Biochemist: The target is YdaS, the antitoxin of the YdaST toxin-antitoxin system from Novosphingobium. The binder is an antibody Fv, with a heavy chain (H:) and a light chain (L:), each numbered straight through from its first residue. The sequences come first, then the question of how the starting design sits.
Target: MRMDHQTIITDLGGIRALARKLGHNSHTTVQAWFDRNRIPLDRWEEVLGAAKNEGSALSVSDLLPQELRDAAA
Starting design: VH: EVQLVQSGPEVKKPGASIKVSCRASGYTFTSFDITWVRQAPGQGLEWMGWIVPKNGATNSAQKFQGRVTMTTDTSTSTAYMEVRSLRSDDTAVYYCARDNSGYFLPSGIDYWGQGTLVTVSS VL: DIVMTQSPLSLPVTLGQPASISCRSSRGLGSPSSSAYLNWFQQRPGQSPRRLIHNASNRDSGVPDRFSGSGSRTDFTLKISRVEAEDVGVYYCMQFEDPPYTFGQGTKVEIK

Predicted complex (target, then binder):
């Protein structure tokens, strides 16, 4: 399944819910990720950890930009 | 080779508006964001907001919300920032800067324009 | 908002001597598994800011190796190992972890 980062954030419960799962003081960091449609690479580990704690099957390959997935194919 | 070239200095009266342009070259315009920062005379740097050229999304500091509009024209690789209802304390140098904080490996603000002095006086 | 506090605000230094600038954030930047999103800029008199250091400790290309950044979480330092005349200017830290992005007040470096 090929998803952009806005869809991933939505599937993890939305901006505020993901911010809470990550232990953020407010939603503004995740809001910025959503608006830019990009979760920074060095935040992926904590996002994947939060997803795993909620029973999600989210993986590193889901977070890879489409262009990198296409090049790998 | 990355360059951000801004429009020239302007003098405005209180209540007027100003639109500053920022023409980018030397990189793919839609791959990076544009951030606007201002600096009042003798003062420090103040972040105003960013715009994402790829999708038009913006984020502005609360004090500027309602008065600031940021736009881009991707066909000319140019960003614009408009401040309405100018006051004398809006006198500042206004900078655009390339913002790679939305990039895959973010590093913040990396290249700055030359600045645009906007003077607001009665 | 994350408040960035620099000290000192004025730093007269002797040529050839080291200089050290502190930047403290009101909240921790980064995480145990990631670097802090913190830039250091130099602004020479009459010029635009120039980035020296990105992500707390990474020196930009073309920046002399006498500049180094260090620190984590809430405490960050910019060091100049041997100050030269061209280093005169104002130095700013900036966090880009959480909007609104915020700068320290600036540290004016001048030769005494």
């Amino acid at each position: 399944m090929r998803m952009d980062h806005q869809t991933i954030i939505t599937d993890l419960g939305g901006i505020r819910a993901l911010a809470r799962k990550l232990g953020h003081n407010s939603h503004t960091t995740v809001q910025a990720w959503f608006d830019r449609n990009r979760i920074p690479l060095d935040r992926w580990e904590e996002v994947l950890g939060a997803a795993k704690n909620e029973g999600s099957a989210l993986s590193v390959s889901d977070l890879l930009p489409q262009e990198l997935r296409d090049a790998a194919a | 080779e990355v360059q951000l070239v801004q429009s020239g200095p302007e003098v405005k009266k209180p209540g007027a508006s100003i639109k500053v342009s920022c023409r980018a070259s030397g990189y793919t315009f839609t791959s990076f964001d544009i951030t606007w920062v201002r600096q009042a005379p003798g003062q420090g740097l103040e972040w105003m907001g960013w715009i994402v050229p790829k999708n038009g999304a913006t984020n502005s500091a609360q004090k500027f919300q309602g008065r600031v509009t940021m736009t881009t024209d991707t066909s000319t690789s140019t960003a614009y920032m408009e401040v309405r209802s100018l006051r004398s304390d809006d006198t500042a140098v206004y900078y655009c800067a390339r913002d790679n904080s939305g990039y895959f490996l973010p590093s913040g603000i990396d290249y700055w324009g030359q600045g645009t002095l906007v003077t607001v006086s009665s | 908002d994350i408040v960035m506090t620099q000290s000192p605000l004025s730093l007269p230094v002797t040529l050839g001597q080291p200089a050290s600038i502190s930047c403290r954030s009101s909240r921790g930047l980064g995480s145990p598994s990631s670097s802090a999103y913190l830039n250091w800029f130099q602004q020479r008199p009459g010029q635009s800011p120039r980035r020296l250091i990105h992500n707390a400790s990474n020196r930009d290309s073309g920046v002399p190796d006498r500049f180094s950044g260090s620190g984590s979480r809430t405490d960050f330092t910019l060091k100049i190992s041997r100050v030269e005349a061209e280093d005169v200017g104002v130095y700013y830290c900036m966090q880009f972890e959480d909007p609104p992005y915020t700068f320290g007040q600036g540290t004016k470096v001048e030769i005494k």

Structural biologist: Every structure and every binding effect discussed here is computed; none has been measured. In the model, the antibody covers a helix running from T28 to R36, the loop after it, R38 to P40, and the start of the next helix, L41 to W44. Target R36 is the hub. H:D33 and H:D99 form salt bridges with it, H:W50 and H:V52 pack against it, and L:Y101 hydrogen-bonds to it. The third heavy loop reaches L41, W44 and P65 through H:F104. On the light chain, L:E97 pairs with R43, and L:D98 bonds to T28 and T29.

Biochemist: That design is the first baseline. The first trial makes three light-chain edits: L:S34N, L:Y37F and L:D98S. S34 packs on D42 and bonds to R43, Y37 packs on P40 and R43, and D98 holds the two threonines. Which way does predicted binding move?

Structural biologist: Downward, plainly, so the baseline stays. The model gives no trustworthy pose for the variant, so no new contacts can be read. One possible reason is that F37 and S98 both give up polar groups at a polar edge of the target, but the three edits can't be separated.

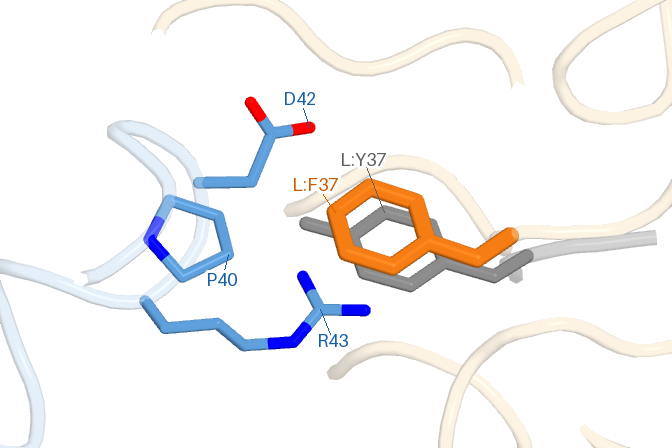
Close-up of L:Y37F, with the old side chain in gray, the new one in orange and target residues P40, D42 and R43 in blue. In every panel, a dashed line is a polar contact in that particular model; the description keeps to bonds found in a majority of the models.

Biochemist: Next, from the same baseline: H:D99A, H:G102L and L:S35G. D99 is in the third heavy loop, bridged to R36. G102, nearby, only grazes R36 and R38, and S35 in the first light loop grazes D42 and R43. Do these edits help or harm?

Structural biologist: They harm binding, by a plain margin in the prediction, and the baseline is kept. Again the pose is too uncertain to interpret. Alanine has no charge to offer R36, which is a likely contributor, though the bulkier L102 could matter too.

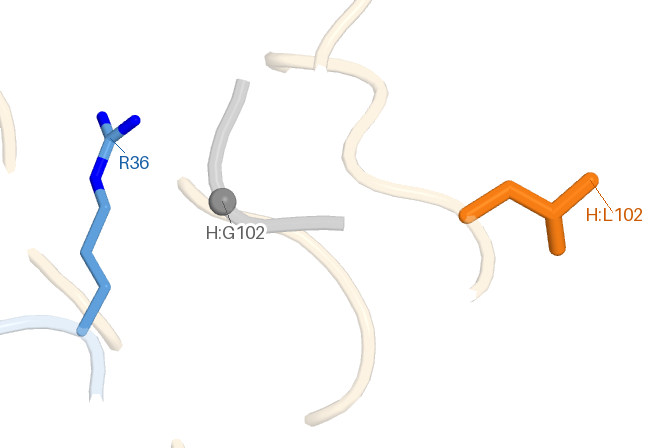
Close-up of H:G102L, laid onto the earlier design's pose, with target residue R36.

Biochemist: The third trial goes back to the first light loop with L:R27I, L:S34R and L:Y37S. R27 lightly touches N25; S34 and Y37 have the D42, R43 and P40 contacts already described. What's the predicted binding outcome?

Structural biologist: A large reduction. The baseline doesn't change, and the interface can't be placed with confidence. R34 would put a positive charge where the old serine met R43, and S37 removes an aromatic ring. Either might contribute, but the trial can't say which.

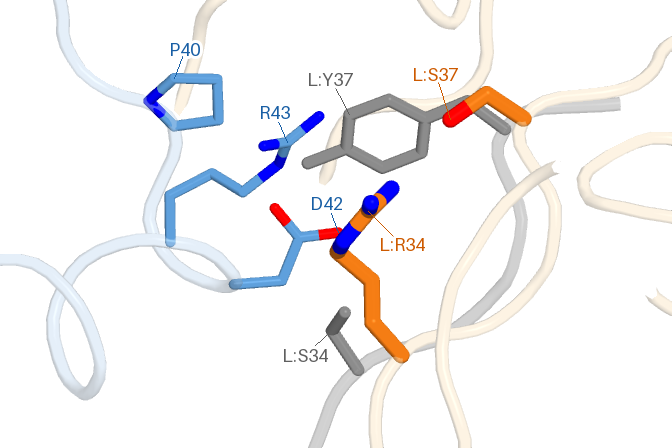
Close-up of L:S34R and L:Y37S, with target residues P40, D42 and R43.

Biochemist: Now two heavy-chain edits, H:D33G and H:L105V. D33, in the first loop, has its salt bridge with R36, and L105, in the third, packs on L41. Do they reduce the predicted affinity?

Structural biologist: Yes, affinity is expected to fall plainly, and the baseline stands. G33 has no lasting contact with the target, and V105 only brushes L41. The lost charge pair with R36 is the likelier cause, since valine is still greasy, but that is an inference from a paired trial.

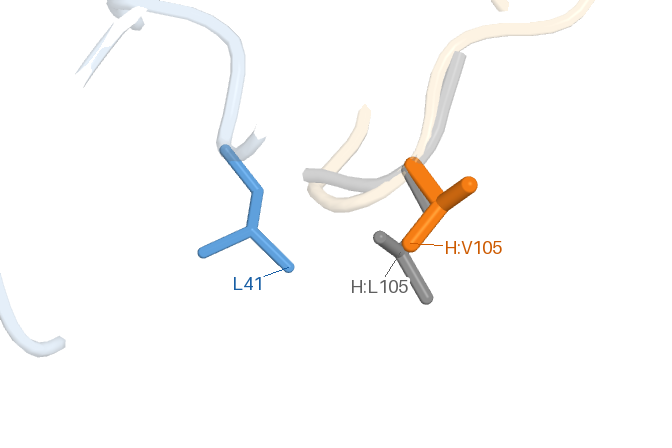
Close-up of H:L105V, with target residue L41.

Biochemist: The fifth trial combines H:G102Y, H:F104L and L:Y37E. F104 packs on L41, W44 and P65 and pairs backbone to backbone with L41. G102 and Y37 are as before. In which direction does predicted binding go?

Structural biologist: Downward, by a plain step, with no change of baseline. Y102 swings to the edge of E67 and L68, L104 has only slight contact with L41 and L68, and E37 sits near D42, like charge beside like charge. H:Y103 takes up packing on R38 and the backbone pairing with L41, while H:L105 and H:P106 lose their packing. The repulsion at D42 and the lost aromatic ring at 104 both fit the result, and neither is isolated.

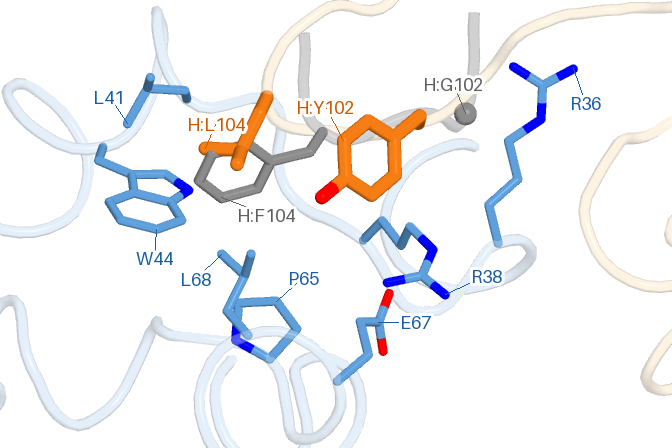
Close-up of H:F104L and H:G102Y, with target residues R36, R38, L41, W44, P65, E67 and L68.

Biochemist: Three more edits on that same baseline: H:W50E, H:F104D and L:E97D. W50, in the second heavy loop, packs on A32 and R36; F104 sits on the greasy patch; E97, in the third light loop, bridges R43. Is this a help or a harm?

Structural biologist: A harm, and a large one by prediction, so nothing is carried forward. No reliable pose emerges. Two aromatic side chains become acids, and a charge at 104 would face L41, W44 and P65, which offer it nothing. That probably outweighs E97D, which keeps its charge, though the trial doesn't prove it.

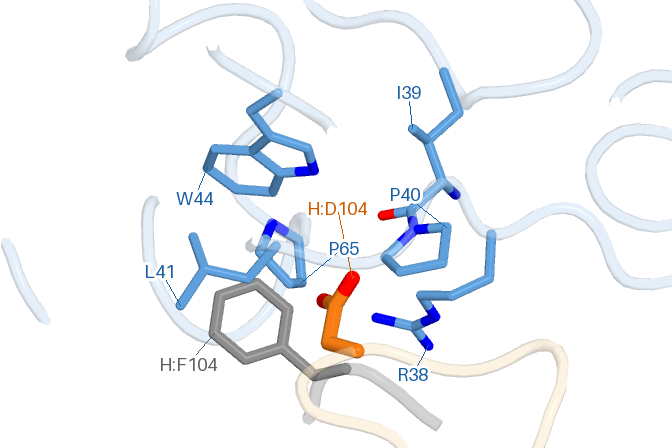
Close-up of H:F104D, laid onto the earlier design's pose, with target residues R38, I39, P40, L41, W44 and P65.

Biochemist: Next are H:S101D and L:Y101S. The two residues share a number but sit on different chains, each in the third loop. H:S101 bonds to R36 through its backbone, and L:Y101 hydrogen-bonds to R36. What's the modelled outcome?

Structural biologist: A severe reduction, and the baseline holds. The contacts don't explain it, because the pose is unreliable. An acid near R36 and R38 might look attractive on charge alone, so the loss of the tyrosine may matter more, but that remains open.

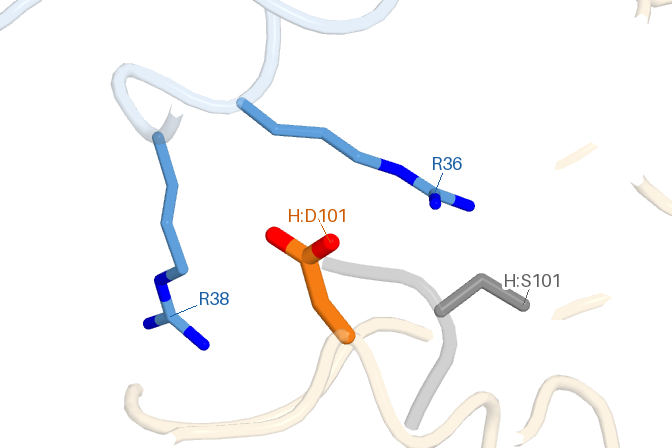
Close-up of H:S101D, with target residues R36 and R38.

Biochemist: The eighth trial tests H:W50T, L:G30F and L:Y37F. W50 and Y37 have the contacts already given, and G30, in the first light loop, sits just within reach of R43. Is predicted affinity reduced?

Structural biologist: Yes, it drops far, and the baseline remains. The variant's placement is too unsure to show contacts. Threonine is much smaller than tryptophan and leaves less surface against A32 and R36, a reasonable partial cause among three edits.

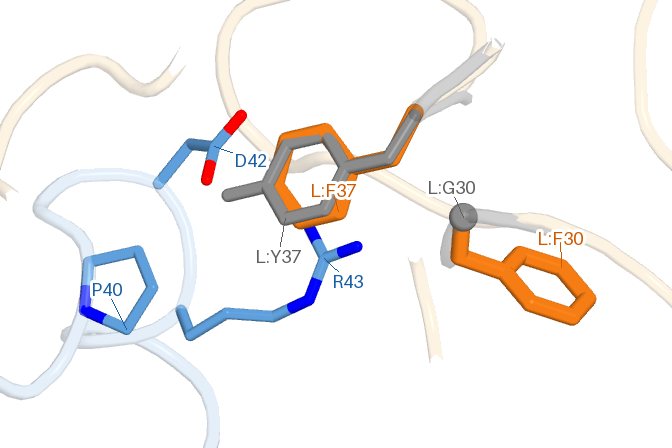
Close-up of L:Y37F and L:G30F, laid onto the earlier design's pose, with target residues P40, D42 and R43.

Biochemist: Now a single edit, H:F104W, at the phenylalanine that packs on L41, W44 and P65. Which way does it push predicted binding?

Structural biologist: No clear direction; it ranks about level, so the baseline keeps its phenylalanine. W104 still packs on W44 and P65 and keeps the backbone pairing with L41. It adds H5 and R38 but gives up side-chain packing on L41. The position seems to accept another large aromatic, with gains and losses roughly cancelling.

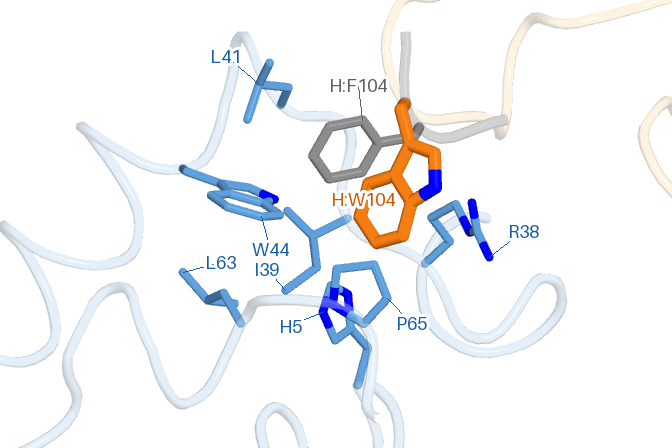
Close-up of H:F104W, with target residues H5, R38, I39, L41, W44, L63 and P65.

Biochemist: The next three are H:A57V, L:E97D and L:P99E. A57, in the second heavy loop, packs on D35; E97 bridges R43; P99 packs on A32. Helpful or harmful?

Structural biologist: Strongly harmful in the prediction, and the baseline is unchanged. With no dependable pose, the cause stays uncertain. E99 would set a charge against the small, greasy A32, a poor match that may account for part of the loss.

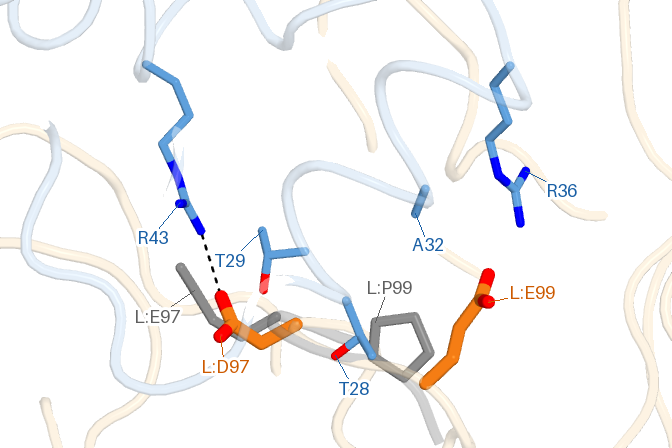
Close-up of L:P99E and L:E97D, with target residues T28, T29, A32, R36 and R43.

Biochemist: Trial eleven pairs H:N55R with L:R27Q. N55, in the second heavy loop, bonds to the backbone of D35, while R27 only skims N25. What's the predicted outcome?

Structural biologist: No meaningful shift, so neither edit is carried forward. R55 gives up the D35 bond but gains one to Q6 and packs on N37. Q27 bonds to N25 and packs on it. Meanwhile H:V52 loses its packing on R36. New polar contacts at the rim appear only to pay for what is lost.

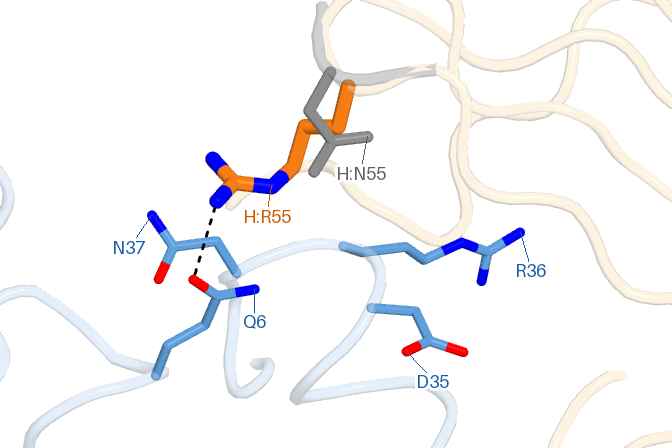
Close-up of H:N55R, with target residues Q6, D35, R36 and N37.

Biochemist: Then H:S101T, L:P99I and L:Y101M, at three positions that meet R36 or A32 in the baseline. Does this set lower the predicted affinity?

Structural biologist: Yes, plainly, and the baseline stays put. The model can't settle the interface. M101 has no hydroxyl to replace the tyrosine's bond to R36, which could explain some of the loss, but P99I and S101T are tied up with it.

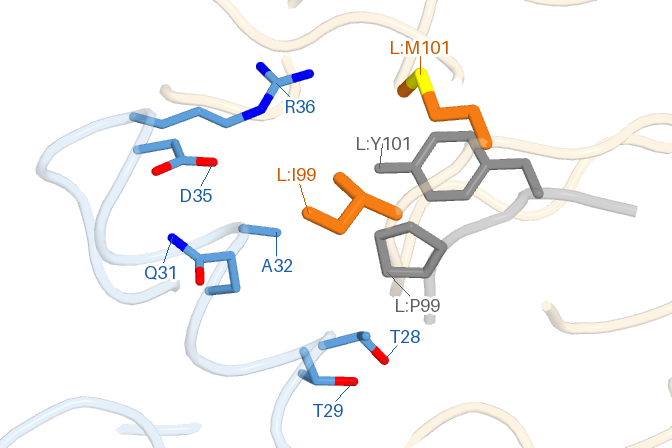
Close-up of L:P99I and L:Y101M, with target residues T28, T29, Q31, A32, D35 and R36.

Biochemist: Another single edit, H:G102A, at the glycine that scarcely meets R36 and R38. In which direction does predicted binding move?

Structural biologist: Upward, by a plain step, so H:G102A joins the baseline. A102 now makes a backbone hydrogen bond to R38, and L:S33 gains a bond to E45. Alanine is less flexible than glycine yet still small, which may steady the loop.

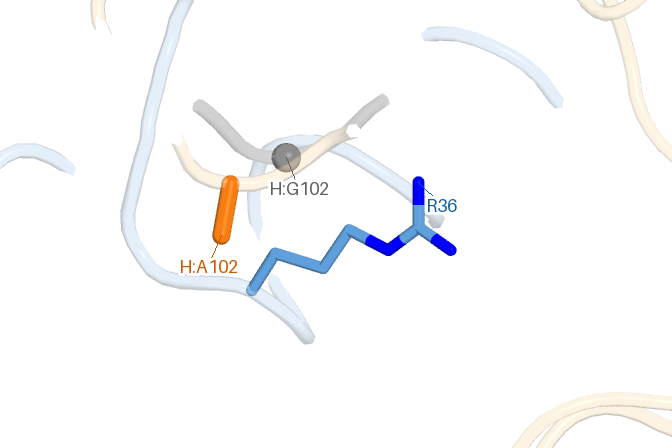
Close-up of H:G102A, with target residue R36.

Biochemist: On the new baseline come H:S31T, H:S101W and L:E97D. S31, in the first heavy loop, has no steady contact; S101 now hydrogen-bonds to R36 through its side chain; E97 still bridges R43. Do these help or harm?

Structural biologist: They help, plainly, in the prediction, and all three are carried forward. W101 packs on R36, R38 and P40 and bonds with R38 through both its backbone and its side chain. T31 grazes R38, and D97 only lightly meets T29 and R43. Several light-chain contacts to N25, E45 and R43 disappear. The broad aromatic ring over the arginines and proline is the likely gain, though no variant isolates it.

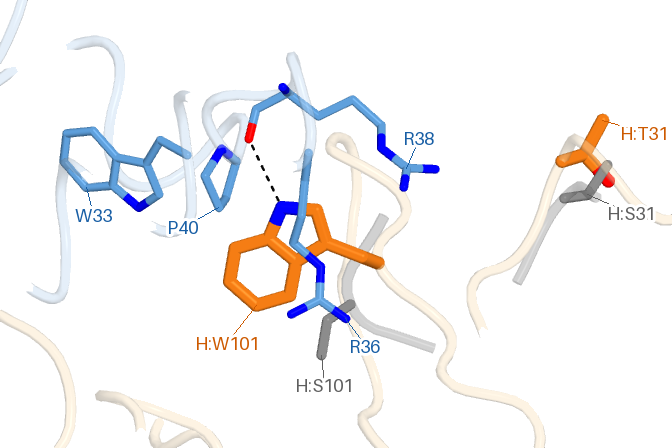
Close-up of H:S101W and H:S31T, with target residues W33, R36, R38 and P40.

Biochemist: From that updated baseline, L:R27I and L:G30K. R27 has a faint contact with N25, and G30 has one with R43. What's the predicted binding outcome?

Structural biologist: An improvement, again plain, and both edits enter the baseline. I27 has no steady contact, while K30 packs on H24 and T29. L:P32 now packs on D42, though L:S34 and L:Y37 lose some packing. The long lysine reaches target surface that glycine couldn't, which probably helps; the part played by I27 is unclear.

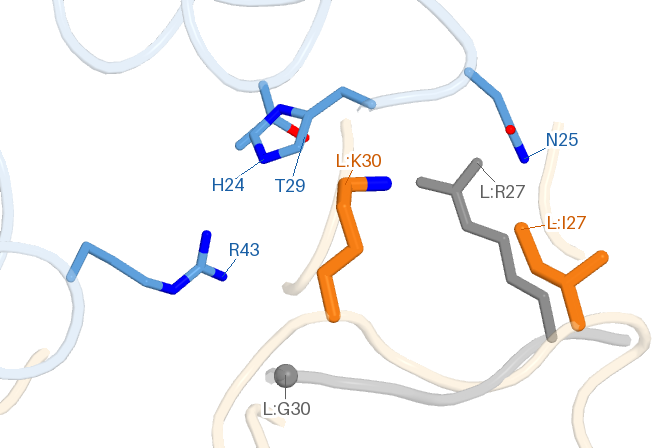
Close-up of L:G30K and L:R27I, with target residues H24, N25, T29 and R43.

Biochemist: So which design is the overall best, and what does it carry?

Structural biologist: This latest baseline, with H:S31T, H:S101W, H:G102A, L:R27I, L:G30K and L:E97D. It is predicted to bind far better than the start, with moderate confidence in its interface.
Best design: VH: EVQLVQSGPEVKKPGASIKVSCRASGYTFTTFDITWVRQAPGQGLEWMGWIVPKNGATNSAQKFQGRVTMTTDTSTSTAYMEVRSLRSDDTAVYYCARDNWAYFLPSGIDYWGQGTLVTVSS VL: DIVMTQSPLSLPVTLGQPASISCRSSIGLKSPSSSAYLNWFQQRPGQSPRRLIHNASNRDSGVPDRFSGSGSRTDFTLKISRVEAEDVGVYYCMQFDDPPYTFGQGTKVEIK

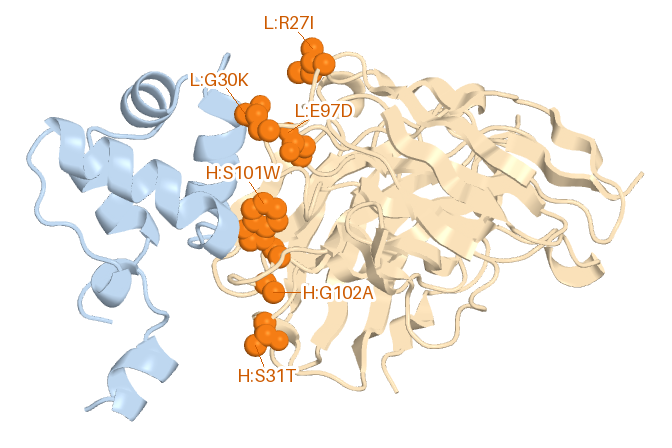
The whole final complex, with the target in pale blue, the binder in pale orange and the side chains that differ from the start as orange spheres.

Biochemist: What, then, does this target want from a binder?

Structural biologist: The predictions favor acids around R36: H:D33 and H:D99 stay in the best design, and both trials that remove one do worse, though in company. They favor a broad aromatic at H:50, and probably one at H:101, where W101 covers W33, R36, R38 and P40. H:102 should be small: alanine alone helps, while leucine and tyrosine appear only in losing sets.

Biochemist: And the greasy patch by L41, W44 and P65?

Structural biologist: It suits an aromatic. Phenylalanine and tryptophan rank level at H:104, while the sets with leucine or aspartate there do worse. In the best design, H:Y103 does the packing on W44 and P65.

Biochemist: And the light chain?

Structural biologist: Keep L:Y37, which bonds to D42 in the best design; phenylalanine, serine and glutamate all sit in losing sets. Keep L:D98 for the threonines, L:P99 for A32 and L:Y101 for R36. An acid at L:97 suits R43, but E97D appears in both losing and winning sets, so the choice of acid is unsettled. A long, positive side chain at L:30 looks useful, and L:27 seems tolerant. Above all, avoid acids beside D42 or on the greasy patch, and avoid trading the large aromatics for small side chains.